# Side-chain edits to a minibinder against a Micrococcales acetyltransferase

The starting design was an 86-residue helical minibinder modelled against a GNAT superfamily N-acetyltransferase from Micrococcales, possibly one domain of a larger protein.

Target: MPSATLIGDCATIAASRHAGASQFDYRPVTAQDVDGLAQAYLRAYPPGIAASNLDEARTEMLESFAGEFGTLLAGASLCAYHRDDLVGAILVVERSPWDPKLRCPFVIDLFVDPRWQGNGAGRVLLERSAGACLNEGHAQLALRVGEGTSPSASRIYASVGMVKIDPATL

Starting design: MSKEDEELEERIRRLAQKIRKVLRGFGGKLDPDDFDISDEKKAELKELSKDIDFSKREFPYDEMDKEEKKEMAERLEKIFKIMMNE

Co-folded model of the target and the binder:
Amino acid sequence: MPSATLIGDCATIAASRHAGASQFDYRPVTAQDVDGLAQAYLRAYPPGIAASNLDEARTEMLESFAGEFGTLLAGASLCAYHRDDLVGAILVVERSPWDPKLRCPFVIDLFVDPRWQGNGAGRVLLERSAGACLNEGHAQLALRVGEGTSPSASRIYASVGMVKIDPATL
Amino acid sequence: MSKEDEELEERIRRLAQKIRKVLRGFGGKLDPDDFDISDEKKAELKELSKDIDFSKREFPYDEMDKEEKKEMAERLEKIFKIMMNE
Repeated sequence: MPSATLIGDCATIAASRHAGASQFDYRPVTAQDVDGLAQAYLRAYPPGIAASNLDEARTEMLESFAGEFGTLLAGASLCAYHRDDLVGAILVVERSPWDPKLRCPFVIDLFVDPRWQGNGAGRVLLERSAGACLNEGHAQLALRVGEGTSPSASRIYASVGMVKIDPATL
Repeated sequence: MSKEDEELEERIRRLAQKIRKVLRGFGGKLDPDDFDISDEKKAELKELSKDIDFSKREFPYDEMDKEEKKEMAERLEKIFKIMMNE
């Protein structure tokens, strides 16, 4: 699947409404979520694409919290829970670390545990994250699709009005 | 295998995995022209990465001595820093 950078208007993304995901509790990620994040992360990607085992997944989540892939926006980086089960998460950084001309928040991870896919959590995570970004004064939100991006994720991005951009033209 | 060798291999594995995470958004391959960095940094990135296949999760550790492992870890760290504009 060809890689691309997508960008969307935070107000437009946040105004999208999705029924069917009200059973989940959404809240900002904290370091206490790392084990649930690692488990969902490991399950969410095809074998060989992301982490190979739980220890690698934990390390990657801790690296993200430490800013190895950019400074997290705490209010916009969210997890979804069903009771004690972490359903999914979105991790958003202040700016893309690899596209410096992008001057907006950037999603470095959006994943849903396969056992909970098809219930709308991924879309709600994106919508609420965009709302949080908007409330902090950011007009746009960007992300990159590539290896391991699911067809369902691509449909979500299109459905909330995200469009392809070439960051080099900015 | 010594504890020091295990630590070097673990460091290599971890650095390579961070680079692979970035490369997922770039088709899984390191092409310096995909990054918005100076021509000097593109040339450095090309030289540092010329013998590395990031699609493979394991390096040929049995064919590397301790100094070669140290050099690989240093190369990977520089690659990651360039990719992150550090």

The binder's first helix ran along the target, presenting basic side chains to Glu60, Glu63, Glu68 and Asp109, and nonpolar ones to Trp98. Its third helix lay against target Phe69 and Pro97, while a loop reached target Glu56. All structures and binding effects described here came from computation, not measurement. Each variant was built on the best design so far, termed the incumbent.

1. K18Y and F26K altered the first helix, where binder Lys18 lay against target Glu63 and Phe69 and paired with Glu68, and binder Phe26 rested on target Trp98 and Arg144. Computationally, this binder compared very unfavorably with the incumbent. No reliable pose emerged. Losing a salt bridge and placing a positive charge beside the target's arginine could both have contributed.

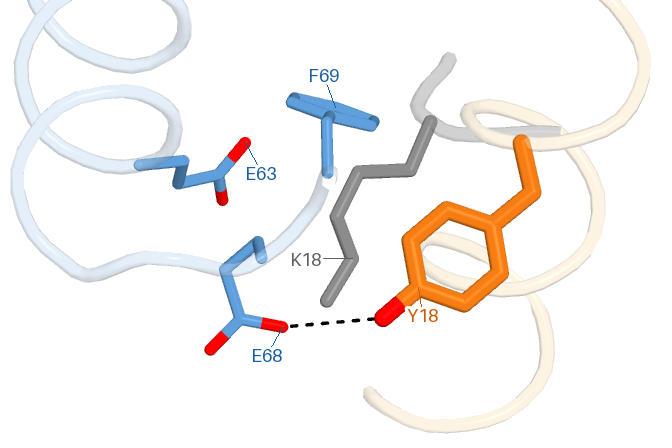
K18Y beside target Glu63, Glu68 and Phe69, with the old side chain gray, the new one orange and target residues blue. Throughout, dashed lines are the polar contacts of just the one model drawn; only those that persist from model to model count as bonds in the text.

2. R14E replaced an arginine that touched target Thr59 and paired with Glu63, while M83F replaced a third-helix methionine that grazed target Pro97 and Trp98. Next to the incumbent, the variant was predicted to bind far worse. Binder Phe83 remained peripheral, but Glu14 now sat near target Glu63, suggesting that repulsion had replaced attraction.

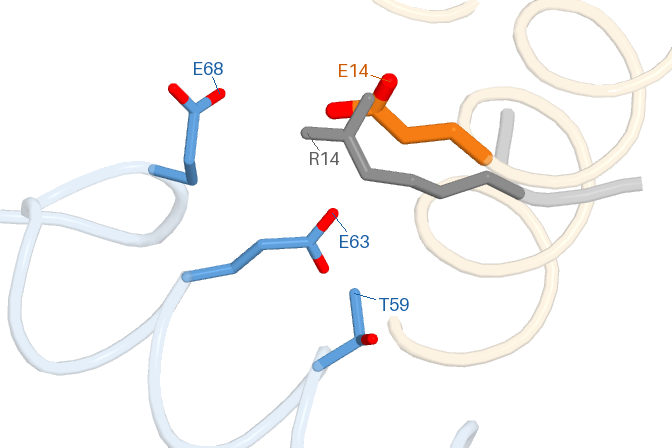
R14E with target Thr59, Glu63 and Glu68.

3. Q17M and R24V both lay in the first helix. Binder Gln17 had hydrogen-bonded to the backbone of target Ala50. Binder Arg24 had touched target Ile49 and Ala50, paired with Glu60, and hydrogen-bonded to Tyr41 and, backbone to backbone, Glu147. The computed call was far worse binding. The complex could not be modelled with confidence, plausibly because valine lacks arginine's reach and charge.

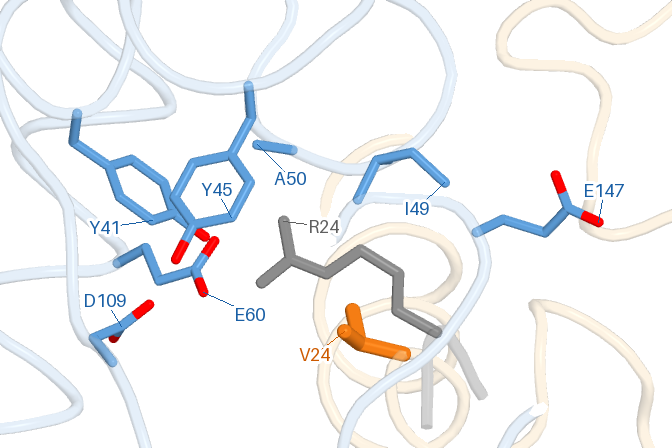
R24V among target Tyr41, Ile49, Ala50, Glu60 and Glu147.

4. V22I enlarged a first-helix residue resting on target Trp98, and N85H replaced a C-terminal asparagine hydrogen-bonded to the backbone of target Pro97. The variant was predicted to bind better and became the incumbent. Binder Ile22 stayed on the tryptophan, while His85 packed against target Trp98 and Pro100 and hydrogen-bonded to the Trp98 backbone. Fuller coverage of this nonpolar loop probably helped, though neither edit was tested alone.

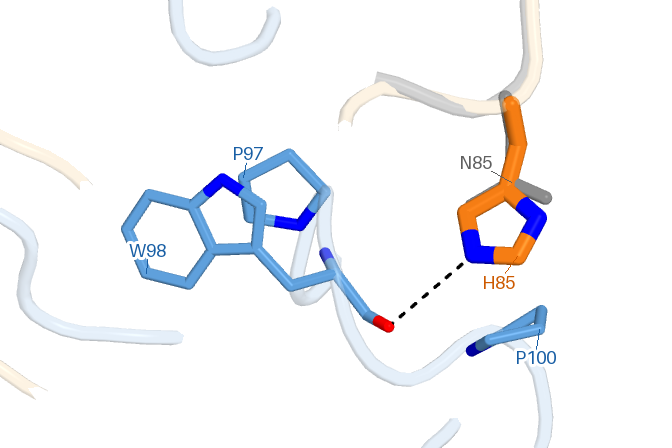
N85H with target Pro97, Trp98 and Pro100.

5. F26Y added a hydroxyl to the ring at the end of the first helix, which in the incumbent leaned on target Arg144. Computationally, the binder carrying it compared favorably with the incumbent, and the edit was kept. Binder Tyr26 touched both target Trp98 and Arg144, and binder Arg24 settled against target Glu147. Tyrosine may suit this partly polar site, although phenylalanine had reached both partners in the starting design, so the contacts explained the gain only in part.

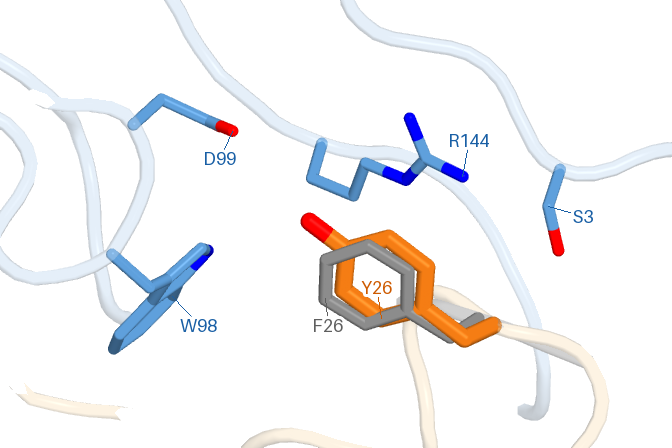
F26Y with target Ser3, Trp98, Asp99 and Arg144.

6. R24Y, Y26L and F80V were combined. Binder Arg24 now paired with target Asp109 as well as bonding to Tyr41, Tyr26 lay on target Trp98 and Arg144, and third-helix Phe80 met target Phe69. Next to the incumbent, predicted binding was much poorer. There was no dependable pose, and the loss of a charge could not be separated from that of the aromatic rings.

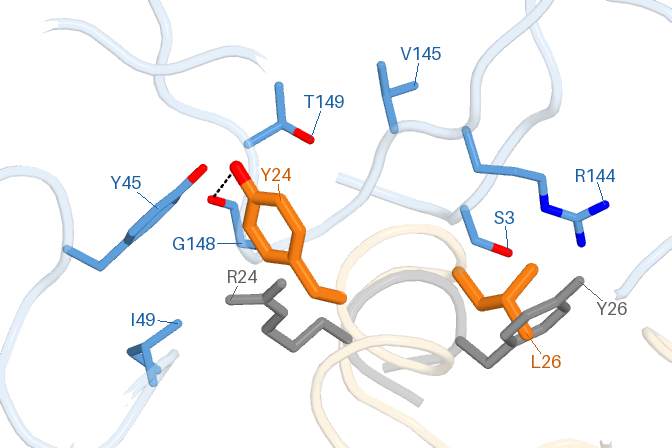
R24Y and Y26L near target Tyr45, Ile49 and Arg144.

7. K21R changed a first-helix lysine that touched target Phe69 and paired with Glu60 and Asp109. Y26F removed the hydroxyl near target Trp98 and Arg144, and G28N replaced a loop glycine that skimmed target Glu147. The predicted call was worse. Binder Arg21 kept the salt bridges and reached target Ser64, Phe26 kept its packing, and Asn28 hydrogen-bonded to target Glu147. However, binder Arg14 lost target Thr59 and Glu63. That loss, or undoing F26Y, may have outweighed the new bonds.

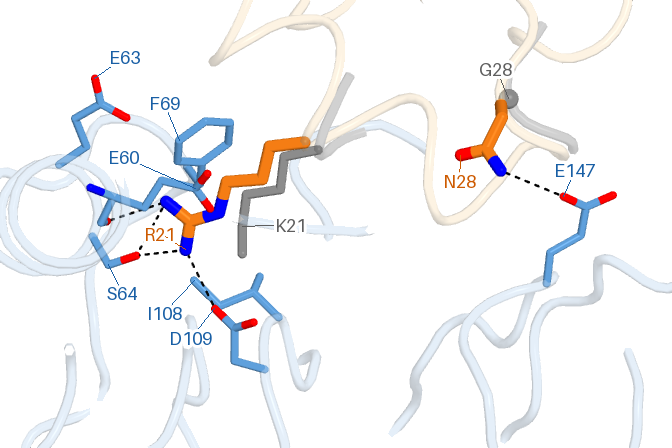
K21R and G28N with target Glu60, Ser64, Asp109 and Glu147.

8. R24Y was paired with R57M. Binder Arg24 had engaged target Tyr41, Asp109 and Glu147, while loop residue Arg57 had bonded to the backbone of target Gly48 and paired with Glu56. The variant was predicted to bind far worse. Binder Tyr24 found target Tyr45, Ile49 and Gly148, but Met57 made no lasting contact. New ring packing apparently could not make up for the lost salt bridges.

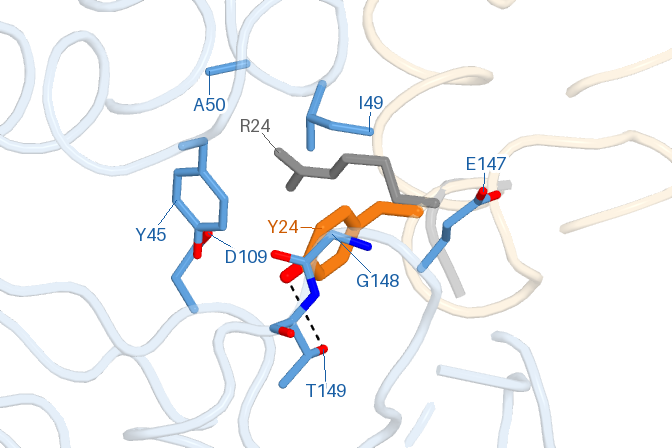
R24Y with target Tyr45, Ile49, Asp109 and Gly148.

9. K21A alone truncated the binder lysine that spanned target Glu60 and Asp109 and brushed Phe69. In the calculations, this binder compared very unfavorably with the incumbent. Binder Ala21 retained only the contact with target Phe69, and binder Arg24 lost its backbone bond to target Glu147. The acidic pair therefore seemed to need a long, positively charged partner here.

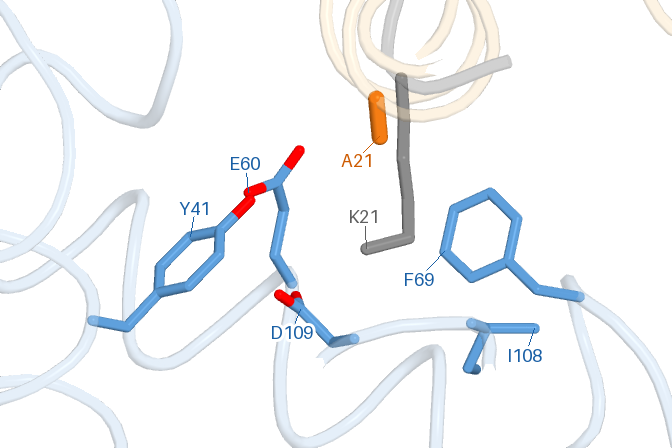
K21A with target Glu60, Phe69 and Asp109.

10. R14K, Y26N and M83L changed, respectively, the binder's partner for target Thr59 and Glu63, its ring on target Trp98 and Arg144, and a residue at the fringe of target Pro97. Against the incumbent, the variant was expected to bind much more weakly. Its placement on the target was uncertain. Replacing the ring with a small amide was the most drastic change chemically, making it a plausible but unproven cause.

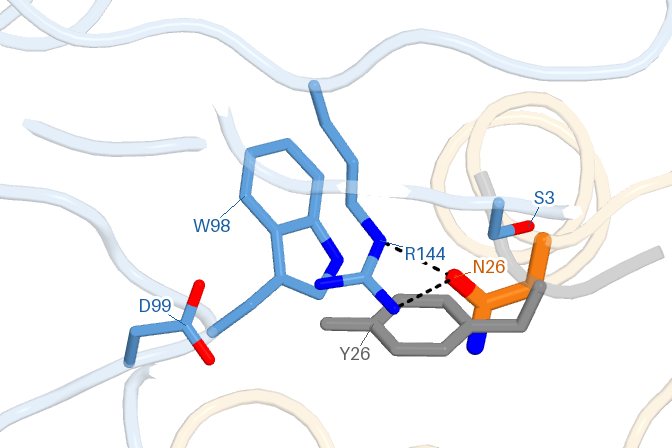
Y26N with target Trp98, Asp99 and Arg144.

11. F80M replaced the binder ring resting on target Phe69, and H85N reverted the histidine lying on target Trp98 and Pro100. The computed verdict was far worse binding. Binder Met80 only grazed target Glu68 and Phe69, while Asn85 kept target Pro100 but lost Trp98. Both edits loosened contact with aromatic residues of the target, which probably explained the decline.

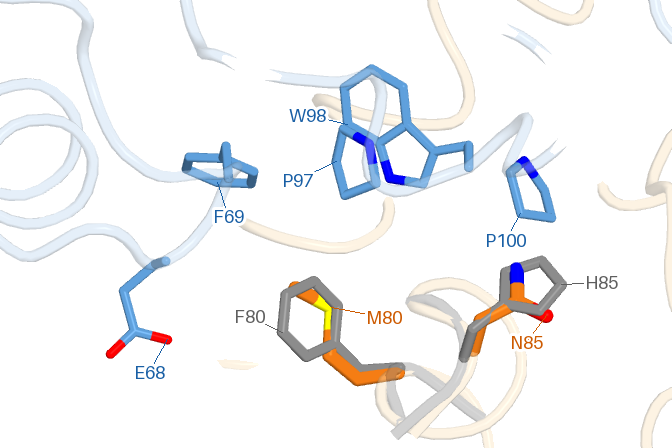
H85N and F80M with target Phe69, Trp98 and Pro100.

12. R24M alone put a long, neutral side chain in place of the arginine that engaged target Tyr41, Ile49, Ala50, Asp109 and Glu147. The variant was predicted to bind worse. Binder Met24 packed against target Tyr45 and Ala50 and preserved the backbone bond to Glu147, but lost the Tyr41 hydrogen bond and the salt bridge. Length thus appeared to supply only part of what arginine offered.

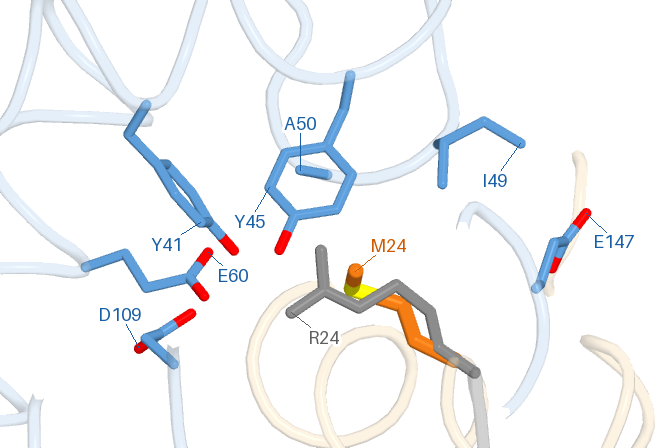
R24M among target Tyr41, Tyr45, Ala50, Asp109 and Glu147.

13. G25Q added a side chain where the first helix's backbone hydrogen-bonded to target Ser3 and Arg144, and R57K shortened the loop residue meeting target Gly48 and Glu56. As modelled, this binder compared very unfavorably with the incumbent. Binder Gln25 kept the backbone bonds and added contacts with target Trp98, Ile108 and Arg144, whereas Lys57 touched only target Ser52. The lost Glu56 salt bridge, or crowding at binder position 25, may have outweighed these additions.

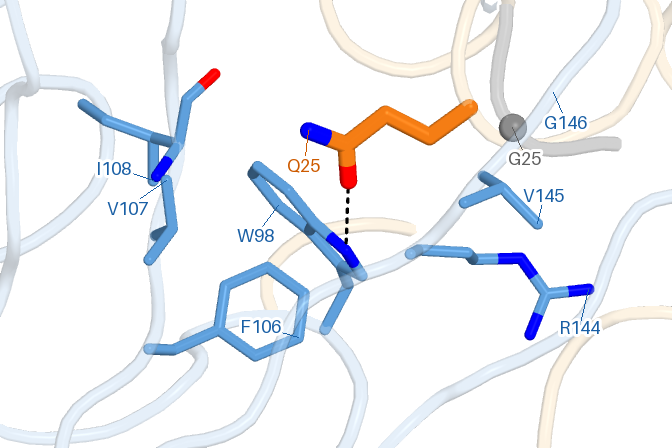
G25Q with target Trp98, Ile108 and Arg144.

14. R24E reversed the charge of the binder residue bonded to target Tyr41, Asp109 and Glu147. Relative to the incumbent, predicted binding was far worse. Binder Glu24 made only glancing contact with target Ile49, Ala50, Gly146 and Glu147. With arginine best, methionine poorer and glutamate much poorer, the preference seemed to follow charge, as expected beside target Glu60 and Asp109.

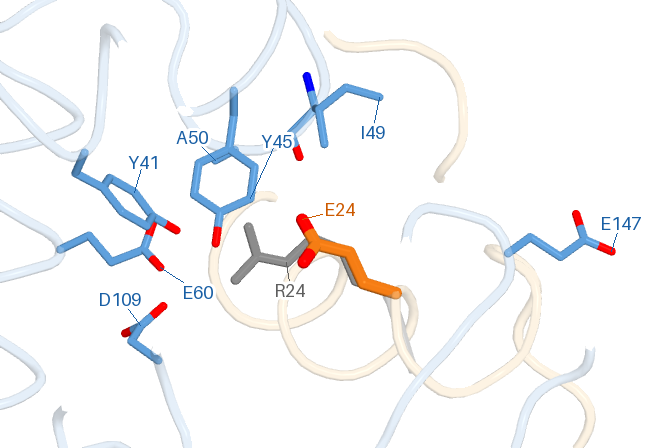
R24E among target Tyr41, Ile49, Glu60, Asp109 and Glu147.

15. R24A and Y26L trimmed both the arginine reaching target Tyr41 and Asp109 and the ring covering target Trp98 and Arg144. The predicted call was far worse. No credible pose was obtained. Given the other edits at binder position 24, the missing arginine was a likely contributor, leaving the effect of leucine unresolved.

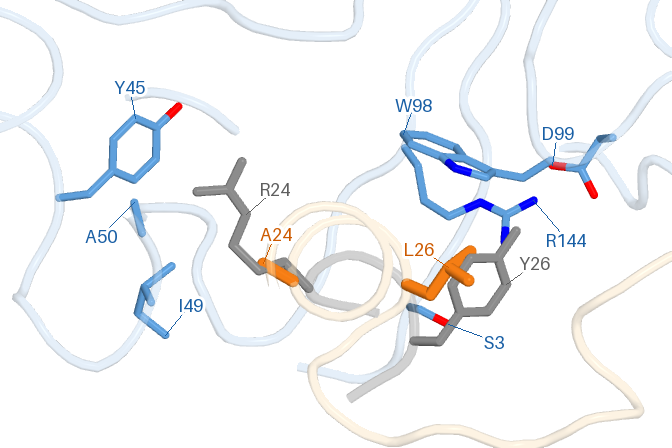
R24A and Y26L with target Ile49, Ala50, Trp98 and Arg144.

16. K18M neutralized the lysine that touched target Glu63 and Phe69 and paired with Glu68, and R57E reversed the charge facing target Gly48 and Glu56. The variant was expected to bind less well. Binder Met18 still packed against the lysine's partners, and Glu57 hydrogen-bonded to target Ser52, but both salt bridges were gone. The retained packing may have cushioned the loss, though the contacts did not show why the charge reversal cost no more.

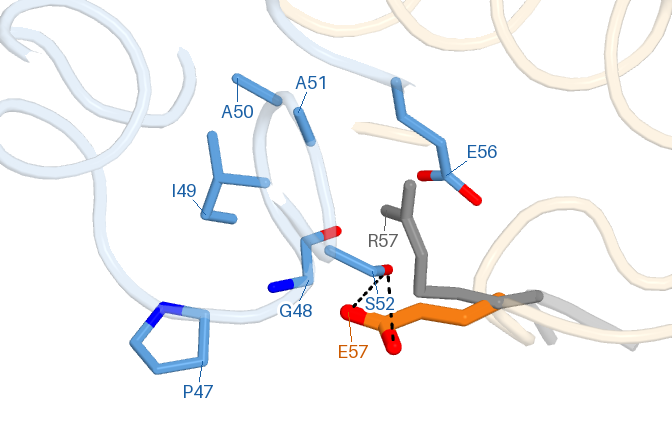
R57E with target Gly48, Ser52 and Glu56.

17. Q17M, G28L and M84V were made together. Binder Gln17 had touched target Glu56 and bonded to the Ala50 backbone, Gly28 had skimmed target Glu147, and third-helix Met84 had lain on target Phe69, Pro97 and Trp98. Computationally, this binder compared favorably with the incumbent and replaced it. Binder Met17 packed on target Glu56, Leu28 on Glu147 and Val84 on Pro97 alone, while binder Arg24 switched from target Asp109 to Glu60. Nonpolar contact along the glutamate side chains may have helped, but no single edit could be credited. The result also suggested that R24V, rather than Q17M, had undermined variant 3.

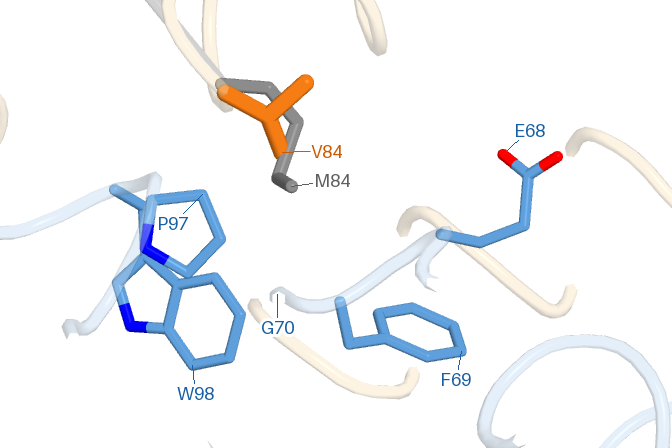
M84V with target Phe69, Pro97 and Trp98.

18. G25K replaced the glycine whose backbone bonded to target Ser3 and Arg144, and M83I altered the methionine at the edge of target Pro97 and Trp98. Next to the incumbent, the variant was predicted to bind far worse. Binder Lys25 lay against target Arg144 without those bonds, Ile83 stayed marginal, and binder Val84 and His85 lost target Pro97. As with glutamine, a side chain may have hindered the helix's close approach, here with like charges adding to the cost.

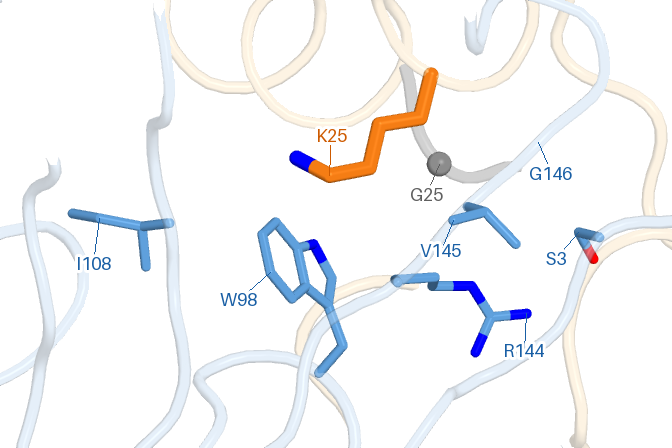
G25K with target Ser3, Trp98 and Arg144.

The best design overall was variant 17, carrying Q17M, V22I, F26Y, G28L, M84V and N85H. It was predicted to bind far better than the starting design, with a confidently modelled interface.

Final design: MSKEDEELEERIRRLAMKIRKILRGYGLKLDPDDFDISDEKKAELKELSKDIDFSKREFPYDEMDKEEKKEMAERLEKIFKIMVHE

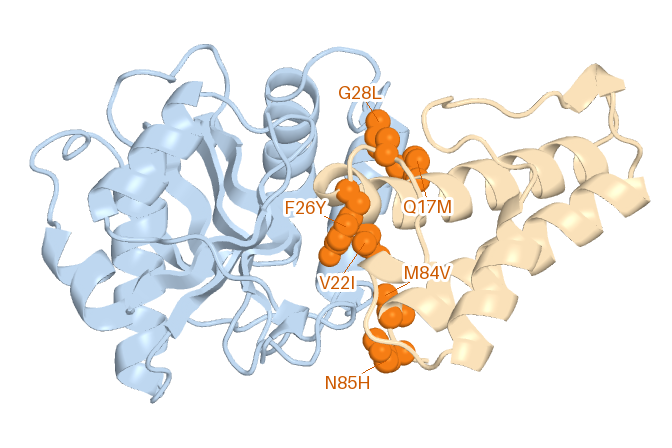
The final complex, with the target pale blue, the binder pale orange and side chains that differ from the start as orange spheres.

The predictions favored long, basic side chains facing the target's acidic surface. The clearest cases were binder Lys21, between target Glu60 and Asp109, and binder Arg24, which also reached target Tyr41 and Glu147. Evidence from combined edits supported keeping binder Arg14, Lys18 and Arg57 opposite target Glu63, Glu68 and Glu56, respectively.

Around the target's Phe69 and its loop from Pro97 to Pro100, they favored nonpolar and ring-bearing residues: binder Ile22, Phe80, Val84 and His85, with Tyr26 spanning target Trp98 and Arg144. Binder Met17 and Leu28 suited the flanks of target Glu56 and Glu147, at least in combination. The changes to avoid, by these predictions, were neutralizing or reversing the basic residues, removing the rings at binder positions 26 and 80, and probably enlarging binder Gly25, where the backbone itself met the target.